Client: The target is a bacterial ribosomal protein S18-alanine N-acetyltransferase: MRKPAPRLAEGFRARFRTWELQAEPYGPEHLPAVLALEDACFAAPWSEQLLREEAQPRSHAWNLVVRVDGAVRAFLFNWVVLDEMHLLNFAVDPPLQGRGIGGFLMDWMLAEAARNGYRRVSLEVRASNESAIALYTSRGFRRVFVRKGYYTDNDEDALIMVCDLEAPDAR

The starting nanobody, numbered sequentially, is: EVQLVESGGGLVQAGGSLRLSCVASGIDLSKSINAWYRQPPGNERDWVATIIGLFTYYADSVKGRFTVSRDNAKNTLYLQMNSLEPEDTATYYCWDNYANIWGQGTLVTVSS

Predicted complex (target, then binder):
Amino acid sequence: MRKPAPRLAEGFRARFRTWELQAEPYGPEHLPAVLALEDACFAAPWSEQLLREEAQPRSHAWNLVVRVDGAVRAFLFNWVVLDEMHLLNFAVDPPLQGRGIGGFLMDWMLAEAARNGYRRVSLEVRASNESAIALYTSRGFRRVFVRKGYYTDNDEDALIMVCDLEAPDAR
Amino acid sequence: EVQLVESGGGLVQAGGSLRLSCVASGIDLSKSINAWYRQPPGNERDWVATIIGLFTYYADSVKGRFTVSRDNAKNTLYLQMNSLEPEDTATYYCWDNYANIWGQGTLVTVSS
């Protein structure tokens, strides 16, 4: 019997170190801030049109923006299918990078997925992105595959990484 | 060699407490998701508790009585079990997601 899709949290409030963090659903009112984060964080950012489309409610999307002391400084965009989650896009404002915020947000996202019955989270990352790979590895992701020439801007390989949220052989 | 070794099980009276330990070698628990499972006699292995970074989650049957924690300096996962009931009688296993390995288990027997 197929279960209905689990209901993922629409956000959270937490204090982390010296920061007040508040996650909330990504919507059209956040577009200017998310555009700025995309441009600041990525060499090949998502287009404004794609970000505008992603701001619309969708049953397969779990897209959050994160306020740090009141200002949107991070986001996590996910698609979900059945009991699996795919992290599509994740950014933390460059001045805040390297301070543990990314790890906290990743842990929260993984815990929320686990609580709602998702069995794994997957992502693609540029092979050259050592800091992102280190972050994901430190949060239980492992490399499972290399997709040659995946990034068309420079023919860079992608690492496919997976985090198992429950023991595969417990079922 | 990568190993998880559980300890701290034993016989305890209903209402009592035990603390289980799971010591890891060959892997760094601070970079993993870890969980406790239990297998009651004659039954399948059931999920008990999970720790992901600063977050913890529990099966409904143990909420408020059990606490999972991790000491990264000792590379050790813990399960504090309070207000034990005879239905908690089981072999308890720790699990690590990065290496996808189990310990050998530690038996907890709760007498009425």

Consultant: Every structure and binding outcome here is a computed prediction, with no assay behind it.

Client: In the nanobody, CDR1's Ile33 grazes target Cys163, Asp164 and Leu165, and CDR3's Tyr98 rests against target Arg142. With p.Ile33Leu and p.Tyr98Lys, is binding tightened or loosened?

Consultant: Greatly tightened, by the look of the prediction, so this becomes the template. Leu33 settles against target Leu165, and Lys98 meets target Ser138 and Gly140. Binder Asn97 gains a hydrogen bond to the backbone of target Arg139, while binder Lys31 comes up against that arginine's like charge. A snugger hydrophobic fit and the added bond may both help, but neither mutation can take sole credit.

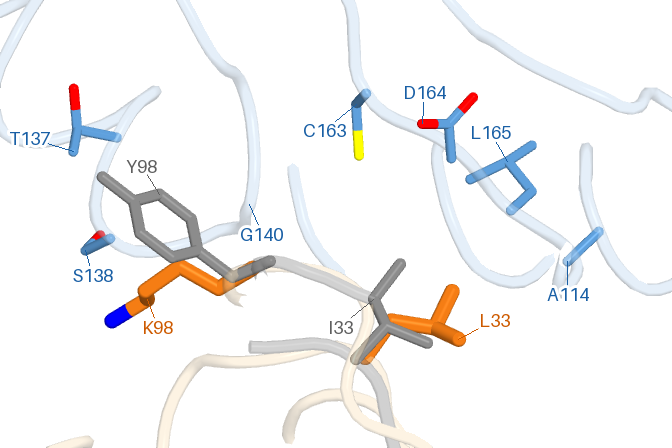
Mutations p.Ile33Leu and p.Tyr98Lys near target Ser138, Gly140 and Leu165, with old side chains gray, new ones orange and target residues blue. The close-ups each come from a single predicted structure, whose polar contacts are dashed; only those that persist from model to model count as bonds in the text.

Client: Binder Asn97 now hydrogen-bonds to the backbone at target Arg139 and Asp164. Would p.Asn97His outcompete the template?

Consultant: No, it is predicted to lose heavily. No reliable binding mode emerges. A compact amide can bridge those backbone groups, and a bulkier ring probably cannot match its geometry.

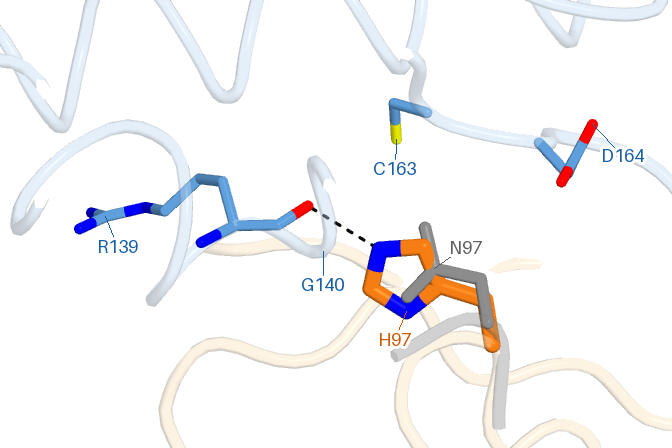
Mutation p.Asn97His beside target Arg139, Gly140, Cys163 and Asp164.

Client: In CDR2, Ile52 lies against the target helix at Asp107, Leu110 and Ala111, while Ala59 has no lasting contact. Is a variant with p.Ile52Asn and p.Ala59Tyr tighter or looser?

Consultant: Far looser in the model, with no dependable placement. Putting a polar amide against leucine and alanine is a plausible cause, though the larger residue at 59 may contribute.

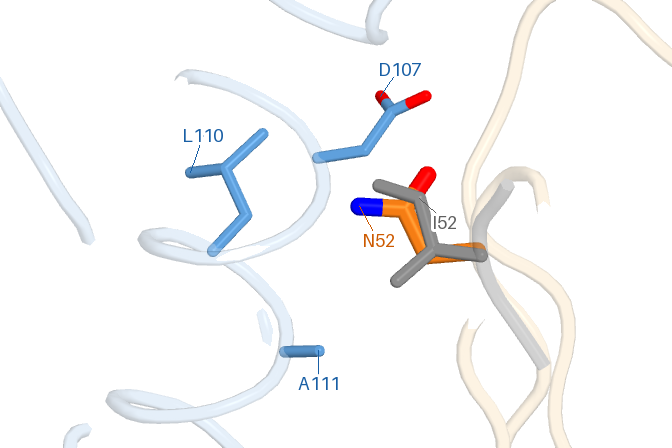
Mutation p.Ile52Asn beside target Asp107, Leu110 and Ala111.

Client: Along the same helix, binder Tyr57 touches target Ala114 and Arg115 and hydrogen-bonds to the Ala114 backbone. Any binding penalty from p.Ile52Tyr with p.Tyr57Lys?

Consultant: Yes, a large predicted penalty, and the complex becomes uncertain. Tyrosine may be too big for the space at 52, and lysine brings positive charge toward Arg115. Either could be responsible.

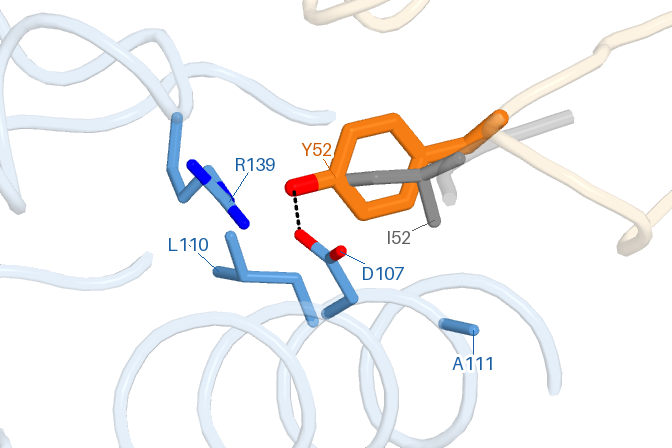
Mutation p.Ile52Tyr with target Asp107, Leu110, Ala111 and Arg139.

Client: CDR2's Phe55 covers target Phe104, Asp107, Trp108 and Ala111. Binder Leu33 meets Leu165, and Lys98 meets Ser138 and Gly140. Do p.Leu33Ser, p.Phe55Leu and p.Lys98Ser together tighten or loosen binding?

Consultant: They loosen it sharply, judging by the model, which finds no convincing fit. All three side chains shrink, so lost contact surface is a likely reason, though the blame cannot be divided.

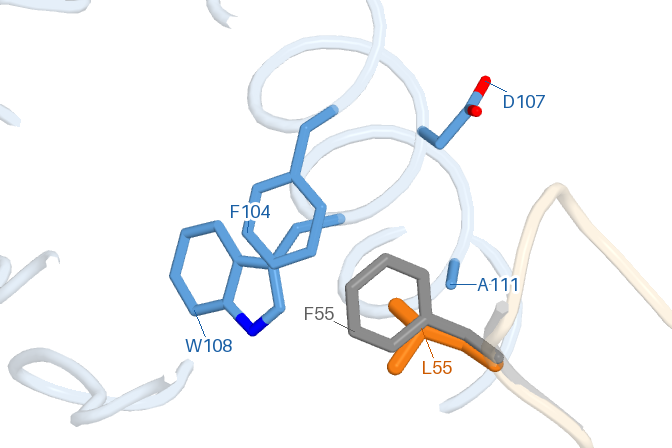
Mutation p.Phe55Leu, overlaid on the template's pose, with target Phe104, Asp107, Trp108 and Ala111.

Client: Ser32 in CDR1 only brushes target Ser138. Would p.Ser32Asp outcompete the template?

Consultant: No, it is expected to fall far behind. Asp32 skims target Ser138 and Gly140. Binder Lys98 gains a hydrogen bond to the Thr137 backbone but leaves Ser138, and Asn97 loses its bond to Arg139. A carboxylate may sit poorly by the backbone carbonyls at this helix end, unsettling its neighbours.

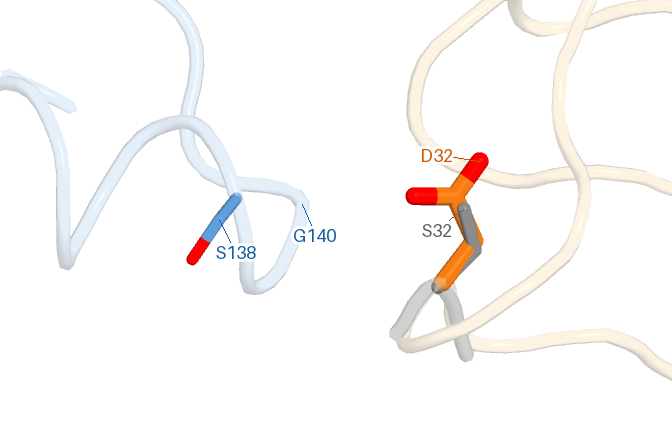
Mutation p.Ser32Asp beside target Ser138 and Gly140.

Client: Binder Leu33 touches target Leu165, while Ile52 and Tyr57 line the helix between Asp107 and Arg115. Is a variant with p.Leu33Arg, p.Ile52Trp and p.Tyr57Gly tighter or looser?

Consultant: Much looser, as computed, with no trustworthy arrangement. It puts charge against a leucine, adds bulk at 52 and removes the side chain at 57. Any of these might disrupt the fit.

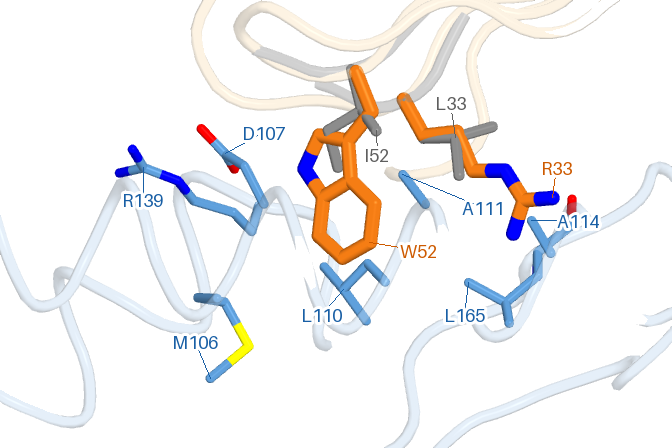
Mutations p.Leu33Arg and p.Ile52Trp, overlaid on the template's pose, near target Asp107, Leu110, Ala111 and Leu165.

Client: Binder Lys98 lies against target Ser138 and Gly140. Any penalty from p.Lys98Gln alone?

Consultant: Yes, a steep one is predicted. Gln98 makes only glancing contact with target Arg142, and binder Lys31 and Asn97 both lose their contacts with Arg139. Lysine's reach and charge may suit the helix end and help position the surrounding loops.

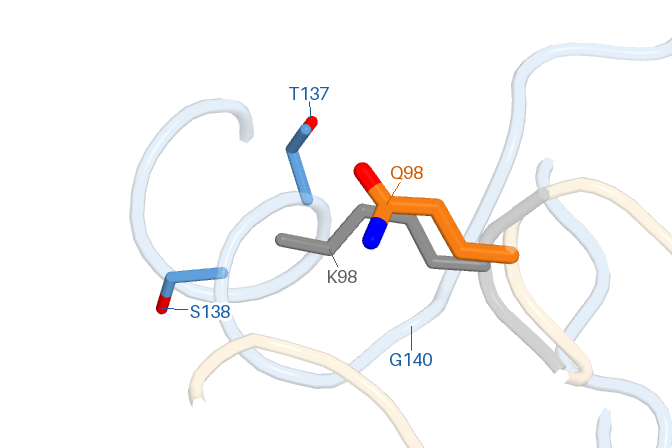
Mutation p.Lys98Gln near target Thr137, Ser138 and Gly140.

Client: Trp95 in CDR3 spans target Asp164, Leu165, Glu166 and Ala167. With p.Trp95Ile, is binding tightened or loosened?

Consultant: Greatly loosened, it appears, as the model cannot place the nanobody with confidence. Isoleucine is hydrophobic too, but probably cannot replace a broad, flat ring along this extended stretch.

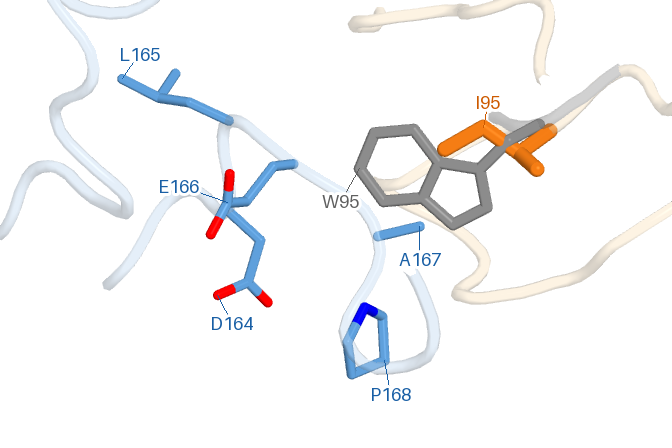
Mutation p.Trp95Ile, overlaid on the template's pose, along target Asp164 to Pro168.

Client: Would p.Leu33Trp, at the contact with target Leu165, outcompete the template?

Consultant: No, it is predicted to lose by a wide margin, with no settled binding mode. The space probably fits a medium aliphatic side chain and is crowded by an indole.

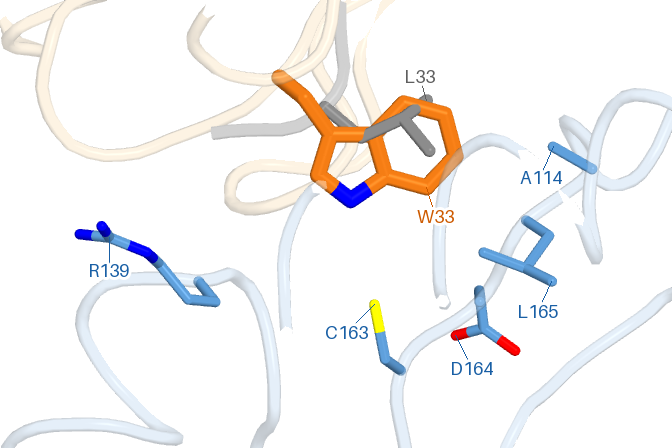
Mutation p.Leu33Trp near target Ala114, Arg139 and Leu165.

Client: Lys31 in CDR1 touches target Ser138 and Arg139. Is the p.Lys31Asp variant tighter or looser?

Consultant: Tighter in the prediction, and it becomes the template. Asp31 keeps both contacts and forms a salt bridge with Arg139. Turning repulsion into attraction is the likely gain. The same residue is disfavored next door at 32, so the charge seems to need precise placement.

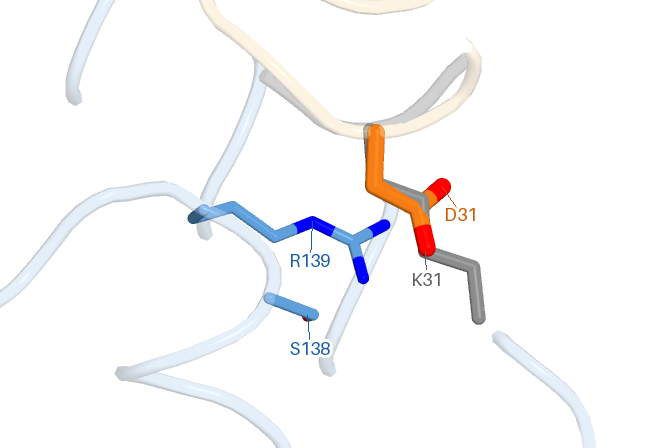
Mutation p.Lys31Asp beside target Ser138 and Arg139.

Client: In this template, binder Tyr57 rests on target Ala114 and Arg115. Any penalty from p.Tyr57Leu?

Consultant: None; the model gives it a bonus, and it is carried forward. Leu57 keeps both contacts, and binder Trp95 now reaches target Pro168. The ring and hydroxyl seem dispensable, and leucine may fit more neatly against alanine and the nonpolar stem of arginine.

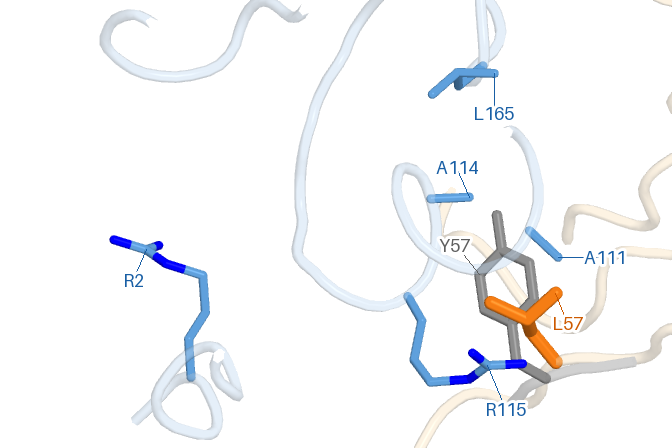
Mutation p.Tyr57Leu near target Ala111, Ala114 and Arg115.

Client: Binder Asn34 has no persistent target contact, Leu54 in CDR2 touches target Phe104, and Asn100 in CDR3 touches target Pro168. Do p.Asn34Lys, p.Leu54Glu and p.Asn100Gln tighten or loosen binding?

Consultant: They tighten it, by the look of the model, and all three join the template. Lys34 makes no regular contact, and Glu54 still meets Phe104. Gln100 lies against target Arg142 and hydrogen-bonds to Asp164. Binder Ser32 gains a backbone-to-backbone bond with Ser138, which Lys98 no longer touches. Glutamine's extra reach is an appealing explanation, but its effect is not isolated.

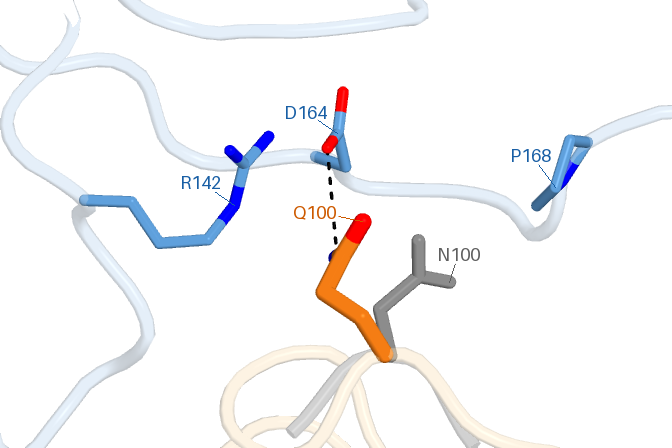
Mutation p.Asn100Gln with target Arg142, Asp164 and Pro168.

Client: Binder Lys98 now touches just target Gly140. Would p.Lys98Tyr, restoring the starting residue, outcompete the template?

Consultant: No, it is predicted to lose. Tyr98 contacts more of the target, at Thr137, Gly140 and Arg142, yet Asn97 loses its bond to the Arg139 backbone. That bond also disappears with glutamine at 98, suggesting that lysine helps by supporting its neighbour.

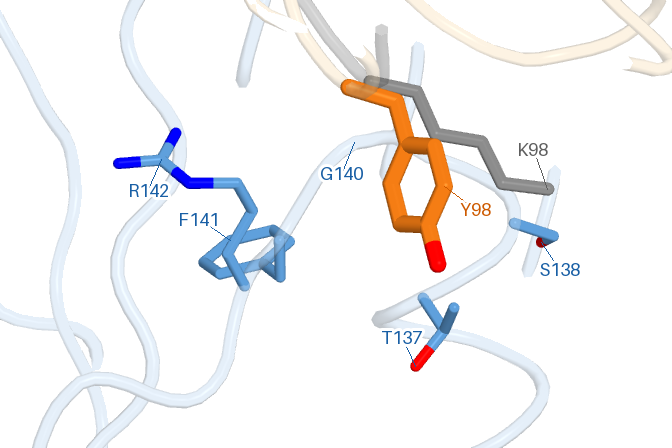
Mutation p.Lys98Tyr near target Thr137, Gly140 and Arg142.

Client: Thr56 in CDR2 grazes target Arg115, and Asn97 bridges the backbone at Arg139 and Asp164. Is a variant with p.Thr56Pro and p.Asn97Asp tighter or looser?

Consultant: Far looser, as modelled. Pro56 has no stable contact. Asp97 touches target Cys163 and Asp164 and keeps the Asp164 backbone bond, but loses the Arg139 bond and sits near Asp164's negative charge. Binder Glu54 and Lys98 also lose their contacts. Repulsion and the missing amide donor may explain this, though proline could also distort CDR2.

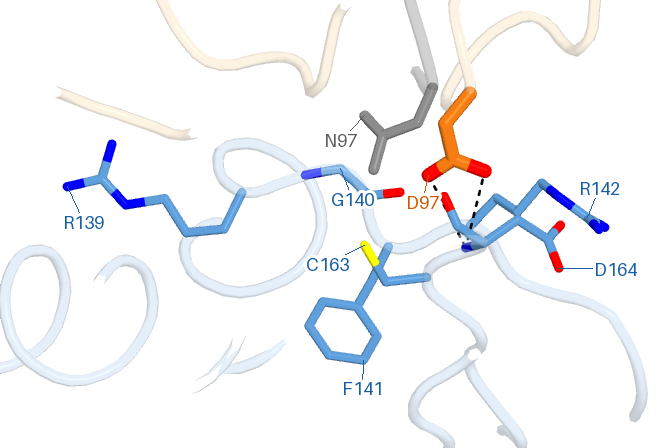
Mutation p.Asn97Asp near target Arg139, Cys163 and Asp164.

Client: Binder Phe55 still covers target Phe104, Asp107, Trp108 and Ala111. Any penalty from p.Phe55Leu by itself?

Consultant: Yes, a severe predicted penalty, leaving no credible docked position. This patch, with its two aromatic residues, seems to need a ring that leucine cannot imitate.

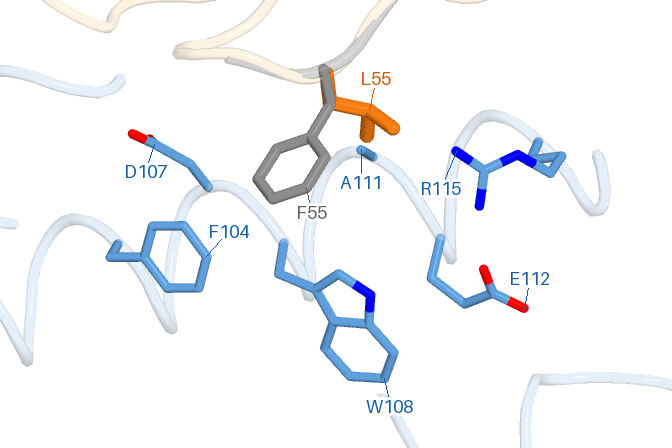
Mutation p.Phe55Leu, overlaid on the template's pose, with target Phe104, Asp107, Trp108 and Ala111.

Client: Which design comes out best overall?

Consultant: The one carrying p.Lys31Asp, p.Ile33Leu, p.Asn34Lys, p.Leu54Glu, p.Tyr57Leu, p.Tyr98Lys and p.Asn100Gln. It is predicted to bind far better than the start, with a confidently modelled interface.

Its sequence is: EVQLVESGGGLVQAGGSLRLSCVASGIDLSDSLKAWYRQPPGNERDWVATIIGEFTLYADSVKGRFTVSRDNAKNTLYLQMNSLEPEDTATYYCWDNKAQIWGQGTLVTVSS

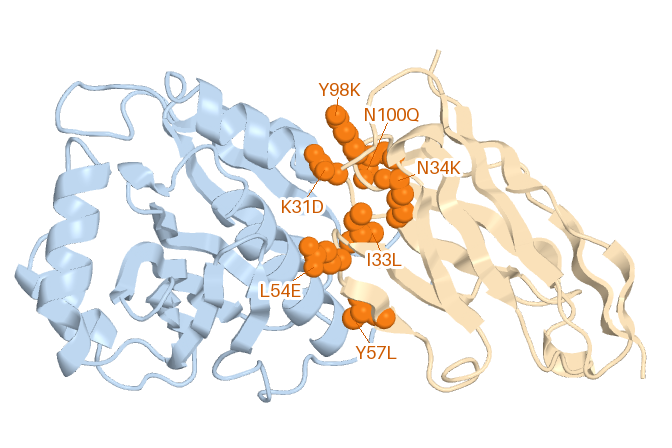
The whole final complex, with the target pale blue, the binder pale orange and side chains that differ from the start as orange spheres.

Client: What does this target want from a binder?

Consultant: Against the target helix from Phe104 to Arg115, the predictions favor an aromatic ring at binder position 55 and leucine at 57. Isoleucine at 52 looks worth keeping, although it is only replaced alongside other mutations.

Along the target's tail, they favor broad Trp95 and medium-sized Leu33. Framework Tyr37, Arg45, Trp47 and Trp102 also meet that tail, but are never varied.

Around target Ser138 to Arg142 and the nearby Asp164, they favor precise polar partners: Asp31 for Arg139, small neutral Ser32, an amide at 97 bridging the backbone, Lys98 beside it, and possibly Gln100.

They argue against shrinking the rings at 55 and 95, adding bulk at 33 or 97, placing an acid at 32, and setting like charges beside target Arg139 or, less certainly, Asp164. Extra contacts are not favored when they come at the cost of Asn97's bond to Arg139.